# Nanobody variants against a Chloroflexota virulence factor domain-containing protein

The nanobody covered a surface of this Chloroflexota virulence factor domain-containing protein where a short, acidic helix met strands bearing exposed methionine and tryptophan side chains.

Target sequence: MATIRIMYWKEIPVQIQILDGPNSKSIQLDSRFQEGVDAIAMFDGSAGTDAYIDSWHWGKEQNITTNAETESKNLADQYNKNFPNDFVKRIRDLHRSGTRKPSPGAVDHWLN

Starting nanobody: QVQLVESGGGLVQAGGSLRLSCAASERTFSEYILGWFRQAPGKEREFVAAIFPTGGFTDYADSVKGRFTISRDNNKNTISLQMNSLKPEDTAVYYCAARLIESASGGRVSDRHWGQGTQVTVSS

In silico complex, binder last:
């Protein structure tokens, strides 16, 4: 039985991990997600401080059948393709309005 | 349970280079975000650099950006800090640090774990 989980910096997804017993594999999302982390970390004062390292969290773990590599690749493709290209602007807008929720999964509904 | 062993500190002239290493257990290396902090006399400990468990993403303090490079060696379960163009203000005790990446929904509080530190002294 394998487990899939997403590594987030606050609400921003950056990597998918597959756990299968003692083995792990990782799929890095497109570079725009890492660039987004950098941009938001500069914007909210996290960059270059303890807050940067303290804000990495796993999202919900999902148990997967024998096709974990296929399912994880499909999940990565969904984020890479469907996560809004303007997500940095959206997060800045939420922050300025006081409605930002900087935690894993908070903006995953944007995948639709 | 977290095992962090630093090495590579020493005395170096300004403009010189030094390479620090931090050895971690295989479990720590794969499940923790690892990084470097430093503390100069009379100052608070400050962030220097961090690297993802799988390598590919790094962050640096502005004061060291472009001069310091964090890297990982999966064969030796080590992270390293290459320090170039050293300045007297880089003089500090440098600490390897590890923080467990936890599920946000788990409610656990994870403390950072520290090595014992290694002294870096940059003379003018």
């Amino acid at each position: 039985m394998a487990t899939i989980r997403i590594m987030y910096w606050k609400e921003i997804p950056v990597q998918i991990q597959i756990l299968d017993g003692p083995n792990s594999k990782s799929i890095q999302l497109d570079s725009r997600f890492q660039e987004g982390v950098d941009a938001i970390a500069m914007f909210d004062g996290s960059a270059g401080t303890d807050a940067y390292i303290d804000s990495w969290h796993w999202g919900k773990e999902q148990n997967i059948t024998t096709n974990a590599e296929t399912e994880s690749k499909n999940l990565a493709d969904q984020y890479n393709k469907n996560f809004p290209n303007d997500f940095v602007k959206r997060i800045r807008d939420l922050h300025r309005s006081g409605t930002r929720k900087p935690s894993p999964g908070a903006v995953d509904h944007w995948l639709n | 349970q977290v095992q962090l062993v630093e090495s590579g500190g020493g005395l170096v002239q300004a403009g010189g280079s030094l390479r620090l290493s931090c050895a971690a257990s295989e479990r720590t290396f794969s499940e923790y975000i690892l990084g470097w902090f430093r503390q100069a006399p009379g100052k608070e400990r400050e962030f220097v650099a961090a690297i993802f468990p799988t390598g590919g993403f790094t962050d640096y303090a502005d004061s060291v950006k472009g001069r310091f490079t964090i890297s990982r060696d999966n064969n030796k379960n080590t992270i390293s800090l290459q320090m170039n163009s050293l300045k007297p203000e880089d003089t500090a005790v440098y600490y390897c640090a590890a923080r467990l990446i936890e599920s946000a929904s788990g409610g656990r509080v994870s403390d950072r774990h520290w090595g014992q530190g290694t002294q870096v002294t940059v003379s003018s």

All structures and outcomes here were predicted computationally, and none was tested by experiment. Each variant was compared with the template, the best design up to that point. Numbering is sequential along each chain, and residues belong to the nanobody unless assigned to the target.

## 1. Positions 57 and 101

With tryptophan in place of both Phe57 and Ile101, the variant ranked lower. In the template, Phe57 in CDR2 lay against target Gln34, Val37, Asp38, Tyr52 and Trp56, and Ile101 in CDR3 against target Met7, Trp56, His57 and Trp58. The variant could not be placed reliably, perhaps because the larger rings did not fit.

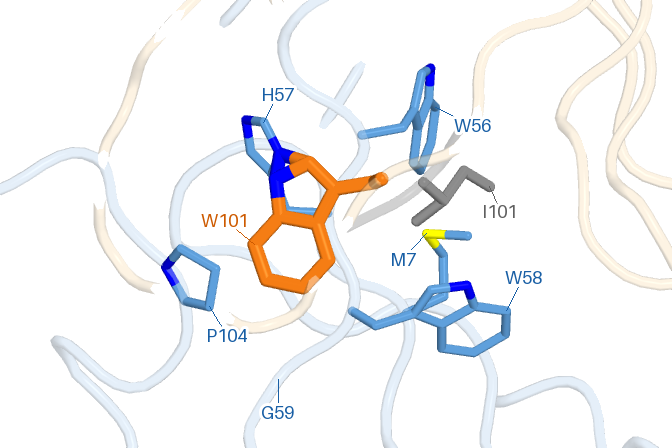
Tryptophan in place of Ile101 near target Met7, Trp56 and Trp58, with the old side chain gray, the new orange and the target blue. Here and below, any dashes link polar atoms that lie close in one sampled model; the text goes by what most predictions agree on, which may be fewer bonds.

## 2. Positions 101 and 103

Phenylalanine in place of Ile101, with lysine in place of Ser103, was predicted to be harmful. No dependable binding arrangement emerged. Ser103 had only grazed target Trp58, making the closely packed isoleucine the likelier loss.

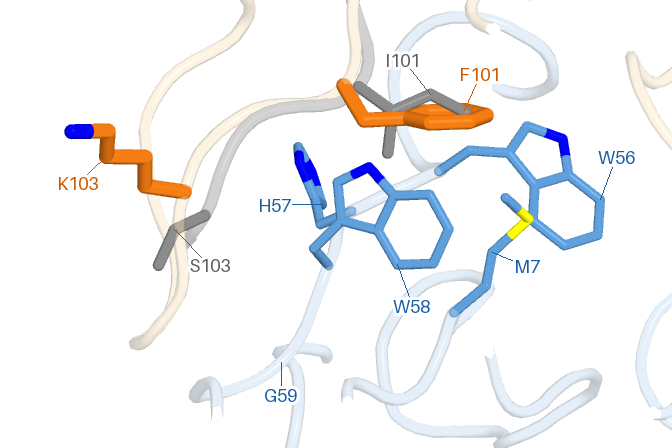
Phenylalanine and lysine in place of Ile101 and Ser103, near target Met7 and Trp58.

## 3. Positions 53 and 102

Alanine in place of Pro53 and aspartate in place of Glu102 left the ranking essentially unchanged, and the template was retained. Position 53 lost contact with target Met7. Asp102 added a hydrogen bond to target His57 and kept the backbone pairing with target Trp58.

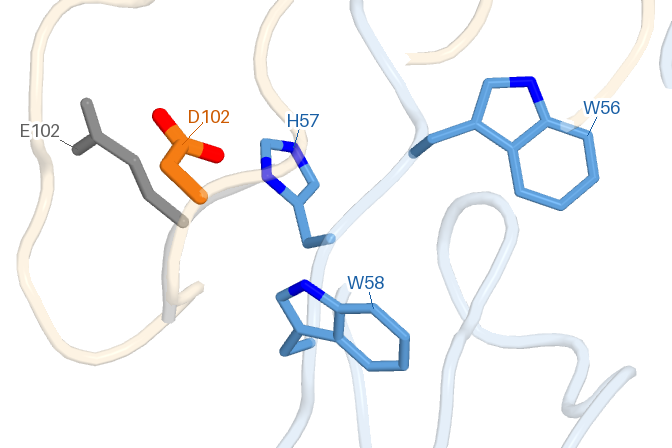
Aspartate in place of Glu102, beside target His57 and Trp58.

## 4. Positions 57 and 99

Predicted binding was stronger with asparagine in place of Phe57 and lysine in place of Arg99, and both were carried forward. Asn57 formed hydrogen bonds to target Asp38, Tyr52 and the Gln34 backbone, suggesting that an amide suited this partly polar patch. Lys99 made fewer contacts than arginine but preserved the salt bridge to target Asp54.

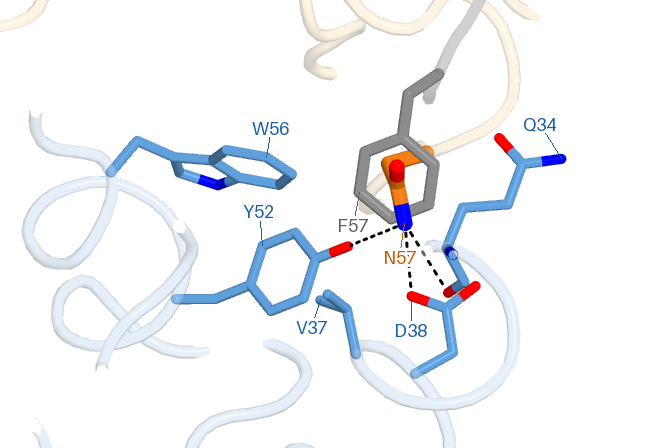
Asparagine in place of Phe57, among target Gln34, Asp38 and Tyr52.

## 5. Positions 59 and 102

The variant with phenylalanine in place of Asp59 and threonine in place of Glu102 ranked far lower. Phe59 gained packing around target Tyr52 and Trp56 but could not replace aspartate's hydrogen bond to the target Gly48 backbone, and the nanobody shifted. Thr102 kept its backbone pairing, so position 59 seemed the likelier cause.

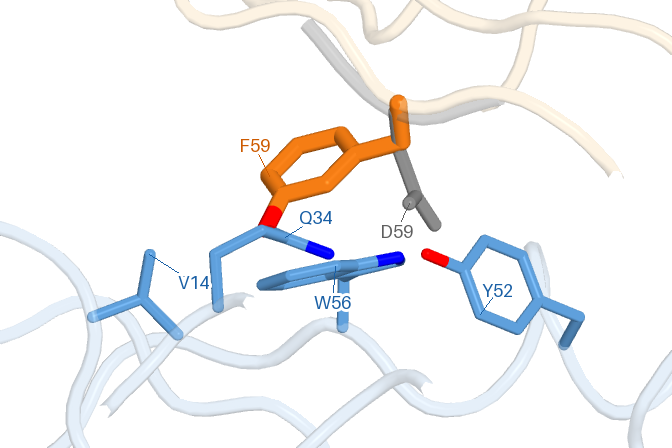
Phenylalanine in place of Asp59 near target Tyr52 and Trp56, with the old binder superimposed on the new pose.

## 6. Positions 30 and 59

Glycine in place of Ser30, together with tryptophan in place of Asp59, weakened predicted binding. Position 30 lost its hydrogen bonds to target Gln17 and Ser24. Trp59 rested on target Tyr52 and Trp56, but the bond to target Gly48 disappeared and the nanobody again moved.

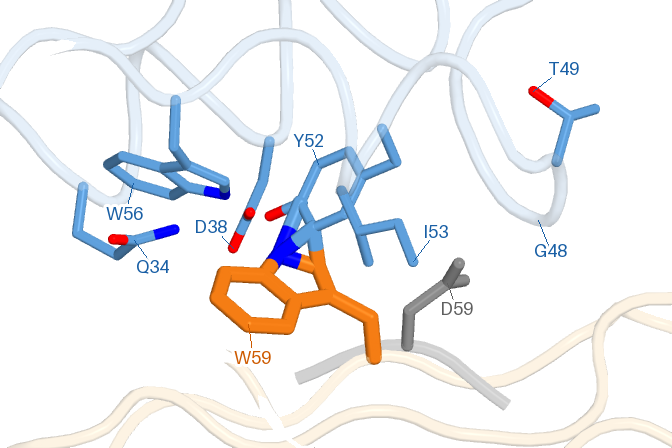
Tryptophan in place of Asp59, near target Gly48, Tyr52 and Trp56.

## 7. Positions 33, 52 and 105

Valine in place of Ile33, leucine in place of Phe52 and tyrosine in place of Ser105 were jointly predicted to be helpful and entered the template. Val33 still touched target Ile53 and Trp56, while Leu52 met target Met7 and Trp56. Where serine had made no lasting contact, Tyr105 reached target Gly59 and Lys60 and hydrogen-bonded to the target Pro104 backbone. This wider footprint plausibly contributed.

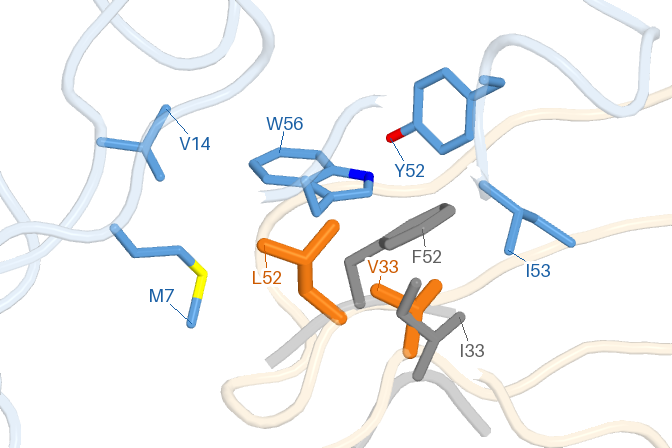
Leucine and valine in place of Phe52 and Ile33, near target Met7, Ile53 and Trp56.

## 8. Positions 30, 31 and 101

Predicted binding was much weaker with threonine in place of Ser30, aspartate in place of Glu31 and glutamate in place of Ile101. No reliable complex was obtained. Both CDR1 residues had been marginal to the interface, so the likelier penalty was a charge against the target's hydrophobic Met7, Trp56 and Trp58.

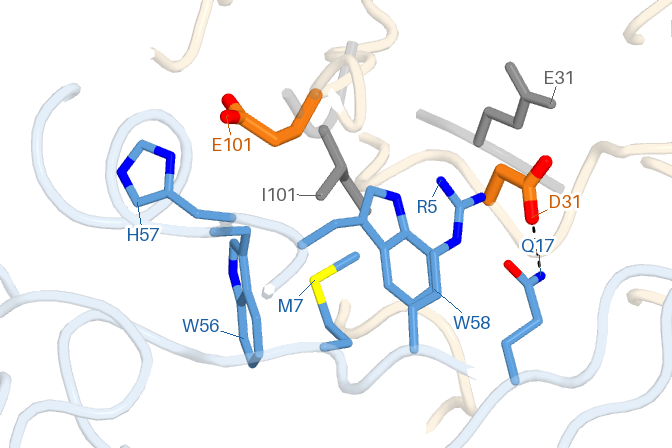
Glutamate and aspartate in place of Ile101 and Glu31, near target Arg5, Met7 and Trp58.

## 9. Positions 30, 53 and 104

Glycine in place of Ser30, alanine in place of Pro53 and serine in place of Ala104 were predicted to be harmless but were not adopted. Ser104 added a hydrogen bond to the target Trp58 backbone, possibly offsetting losses such as proline's contact with target Met7.

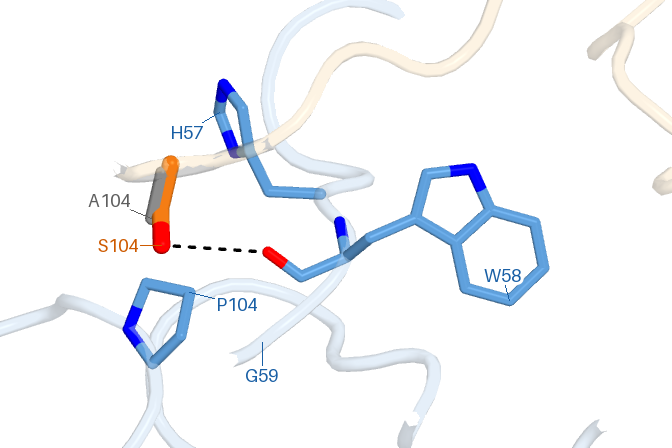
Serine in place of Ala104, beside target Trp58 and Pro104.

## 10. Positions 57 and 101

Valine in place of Asn57, combined with asparagine in place of Ile101, ranked far lower. The binding geometry was uncertain. The mutations put a nonpolar group near target Gln34 and a polar one at the target's hydrophobic patch, and either might have been mismatched.

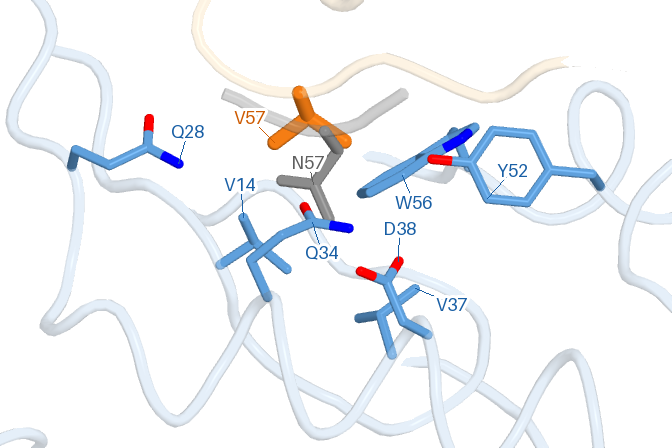
Valine in place of Asn57, near target Gln34, Asp38 and Trp56.

## 11. Positions 56, 104 and 105

With histidine in place of Gly56, glycine in place of Ala104 and leucine in place of Tyr105, predicted binding was weaker. Position 56 lost its backbone hydrogen bond to target Gln34, and Gly104 no longer touched target Pro104. Leu105 exchanged all of tyrosine's contacts for packing against target Ser103. Any of these losses could have mattered.

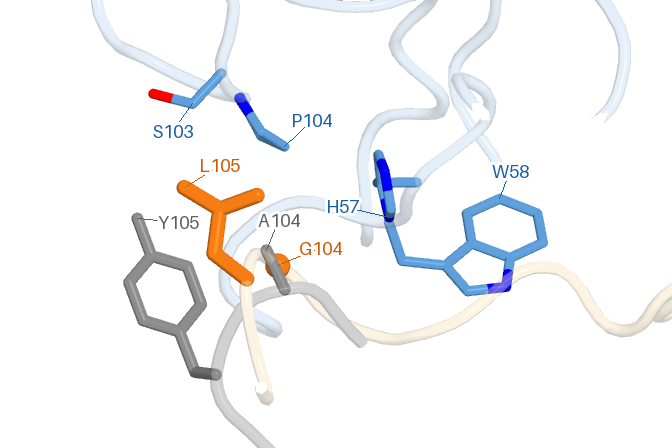
Leucine and glycine in place of Tyr105 and Ala104 near target Ser103 and Pro104, with the old binder superimposed on the new pose.

## 12. Positions 57 and 104

Arginine in place of Asn57 and glycine in place of Ala104 were together predicted to be harmful. Arg57 gained a salt bridge to target Asp38 but left target Trp56, and removing alanine's methyl group again cost the contact with target Pro104. The new charge pair apparently did not compensate.

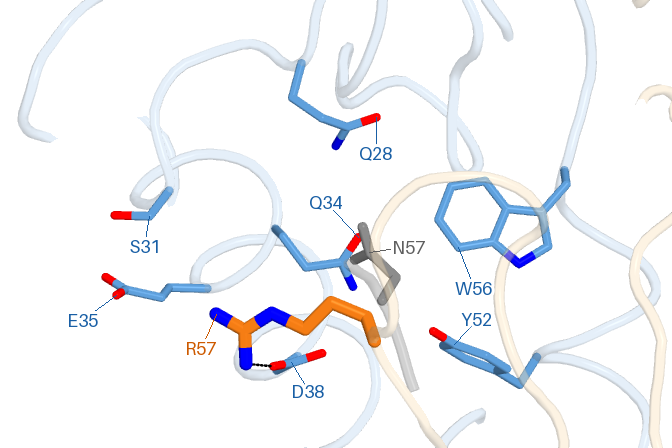
Arginine in place of Asn57, near target Gln34 and Asp38.

## 13. Positions 33, 101 and 105

A much lower ranking followed from threonine in place of Val33, phenylalanine in place of Ile101 and glutamine in place of Tyr105. Thr33 lost target Trp56, and Gln105 only brushed target Lys60. Phe101 stayed on the hydrophobic patch but lacked isoleucine's contact with target His57 and its backbone hydrogen bond to target Trp58.

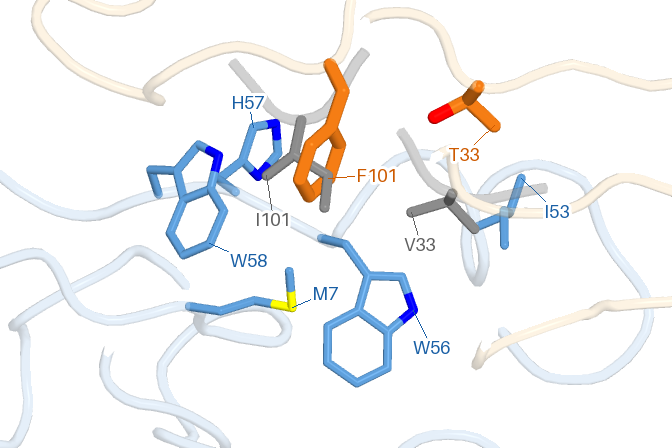
Phenylalanine and threonine in place of Ile101 and Val33, near target Ile53, Trp56 and Trp58.

## 14. Positions 102 and 112

The variant carrying glutamine in place of Glu102 and lysine in place of Arg112 ranked higher and became the template. Gln102 retained the backbone pairing with target Trp58, and Lys112 the salt bridges to target Asp50 and Asp54. No new contact explained the gain.

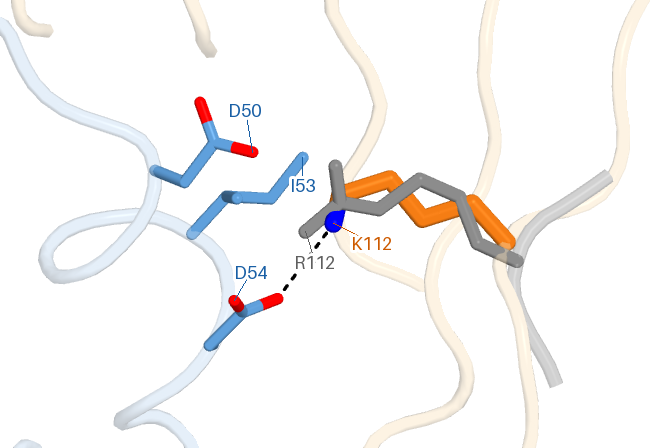
Lysine in place of Arg112, beside target Asp50 and Asp54.

## 15. Positions 57 and 105

Glycine in place of Asn57, with tryptophan in place of Tyr105, gave weaker predicted binding. Trp105 covered target Gly59 and Lys60 as tyrosine had. Gly57 gave up the packing against target Gln34 and Trp56, which pointed to the missing side chain as the cause.

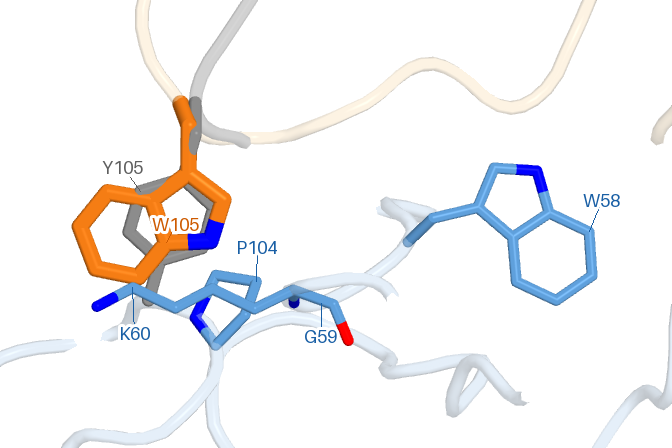
Tryptophan in place of Tyr105, beside target Gly59 and Lys60.

## 16. Positions 53, 100 and 106

Tryptophan in place of Pro53, arginine in place of Leu100 and serine in place of Gly106 strengthened predicted binding, and all were kept. None of these positions touched the target consistently before or after, so the effect was presumably indirect. Elsewhere, Glu31 gained packing against target Trp58, Asn57 a hydrogen bond to target Gln34, and Lys99 a salt bridge to target Asp54.

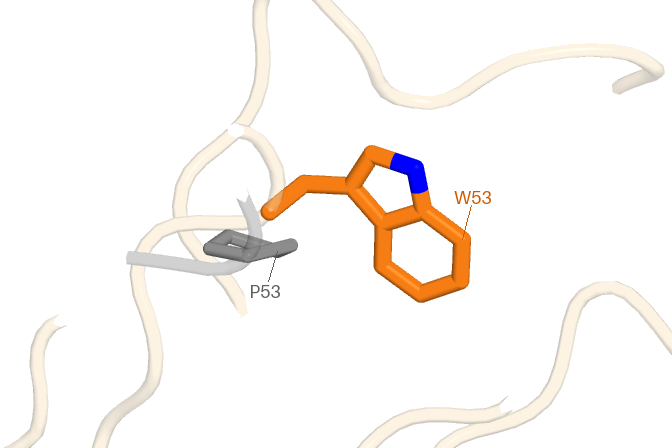
Tryptophan in place of Pro53, with no target residue near enough to draw.

## 17. Positions 59, 101 and 103

Threonine in place of Asp59, leucine in place of Ile101 and glutamine in place of Ser103 were predicted to be very harmful in combination. Although Gln103 hydrogen-bonded to target Glu61, Thr59 lost the bond to target Gly48. Leu101 lost target His57 and the backbone bond to target Trp58, suggesting that side-chain shape mattered as well as hydrophobicity.

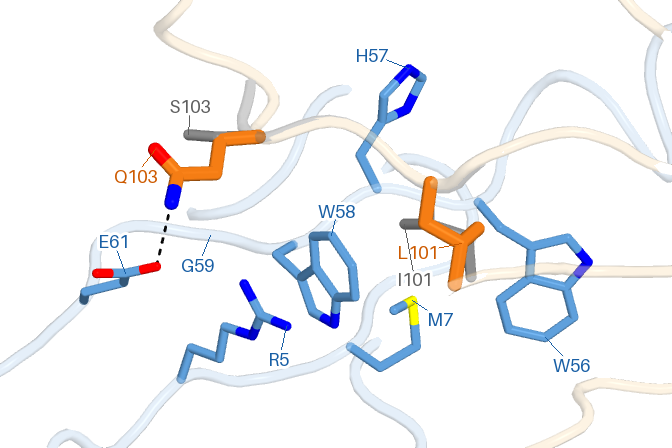
Leucine and glutamine in place of Ile101 and Ser103, near target His57, Trp58 and Glu61.

## 18. Positions 31, 52 and 103

Predicted binding was about the same with aspartate in place of both Glu31 and Ser103 and glutamate in place of Leu52, so the template stood. Asp31 kept the salt bridge to target Arg5 and added a hydrogen bond to target Gln17, while Asp103 remained peripheral. Glu52 still lay against target Met7 and Trp56, presumably through its methylene groups.

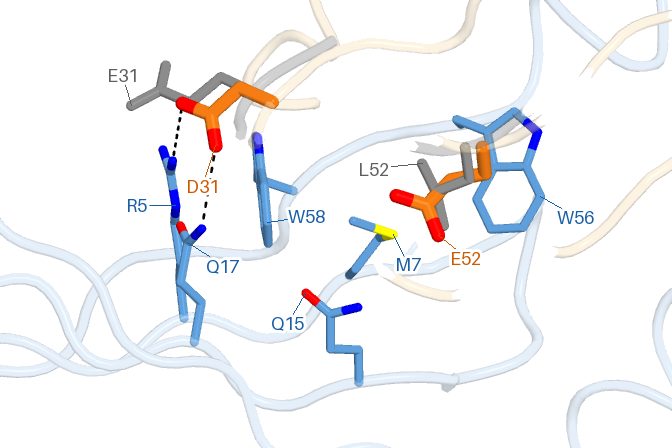
Glutamate and aspartate in place of Leu52 and Glu31, near target Arg5, Met7 and Trp56.

## Final design and target preferences

The best design was variant 16, which also carried the mutations of variants 4, 7 and 14. It ranked far higher than the starting nanobody, and its interface was predicted with confidence.

Final sequence: QVQLVESGGGLVQAGGSLRLSCAASERTFSEYVLGWFRQAPGKEREFVAAILWTGGNTDYADSVKGRFTISRDNNKNTISLQMNSLKPEDTAVYYCAAKRIQSAYSGRVSDKHWGQGTQVTVSS

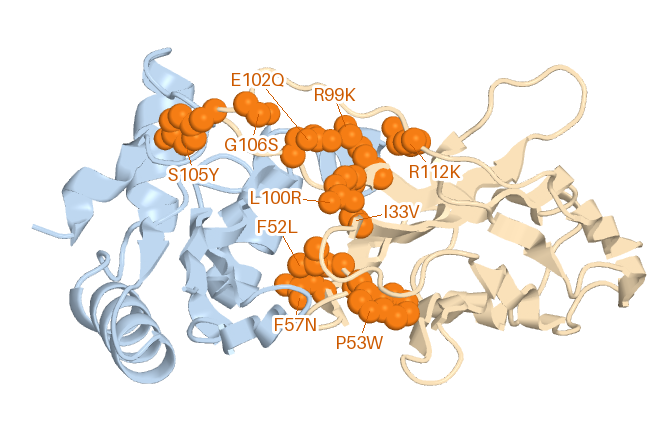
The final complex, with the target pale blue, the nanobody pale orange and side chains differing from the start as orange spheres.

The predictions favored isoleucine at position 101, against target Met7, Trp56, His57 and Trp58, with the backbones of residues 101, 102 and 104 hydrogen-bonded to target Trp58. Val33, Phe37 and Phe47 gave nonpolar cover to target Ile53, while Lys99 and Lys112 supplied positive charge for the target's acidic helix. Around this core, the preferred residues were aspartate at 59 for the target Gly48 backbone, asparagine at 57 for target Gln34, alanine or serine at 104 for target Pro104, and tyrosine at 105 over target Gly59 and Lys60. Positions 52, 53 and 102 tolerated varied side chains.

The predictions disfavored every variant that replaced Ile101 or Asp59, even with leucine at 101, as well as those with glycine at 57 or 104, valine or arginine at 57, or leucine or glutamine at 105. Because mutations always came in groups, these preferences for individual positions remained inferences.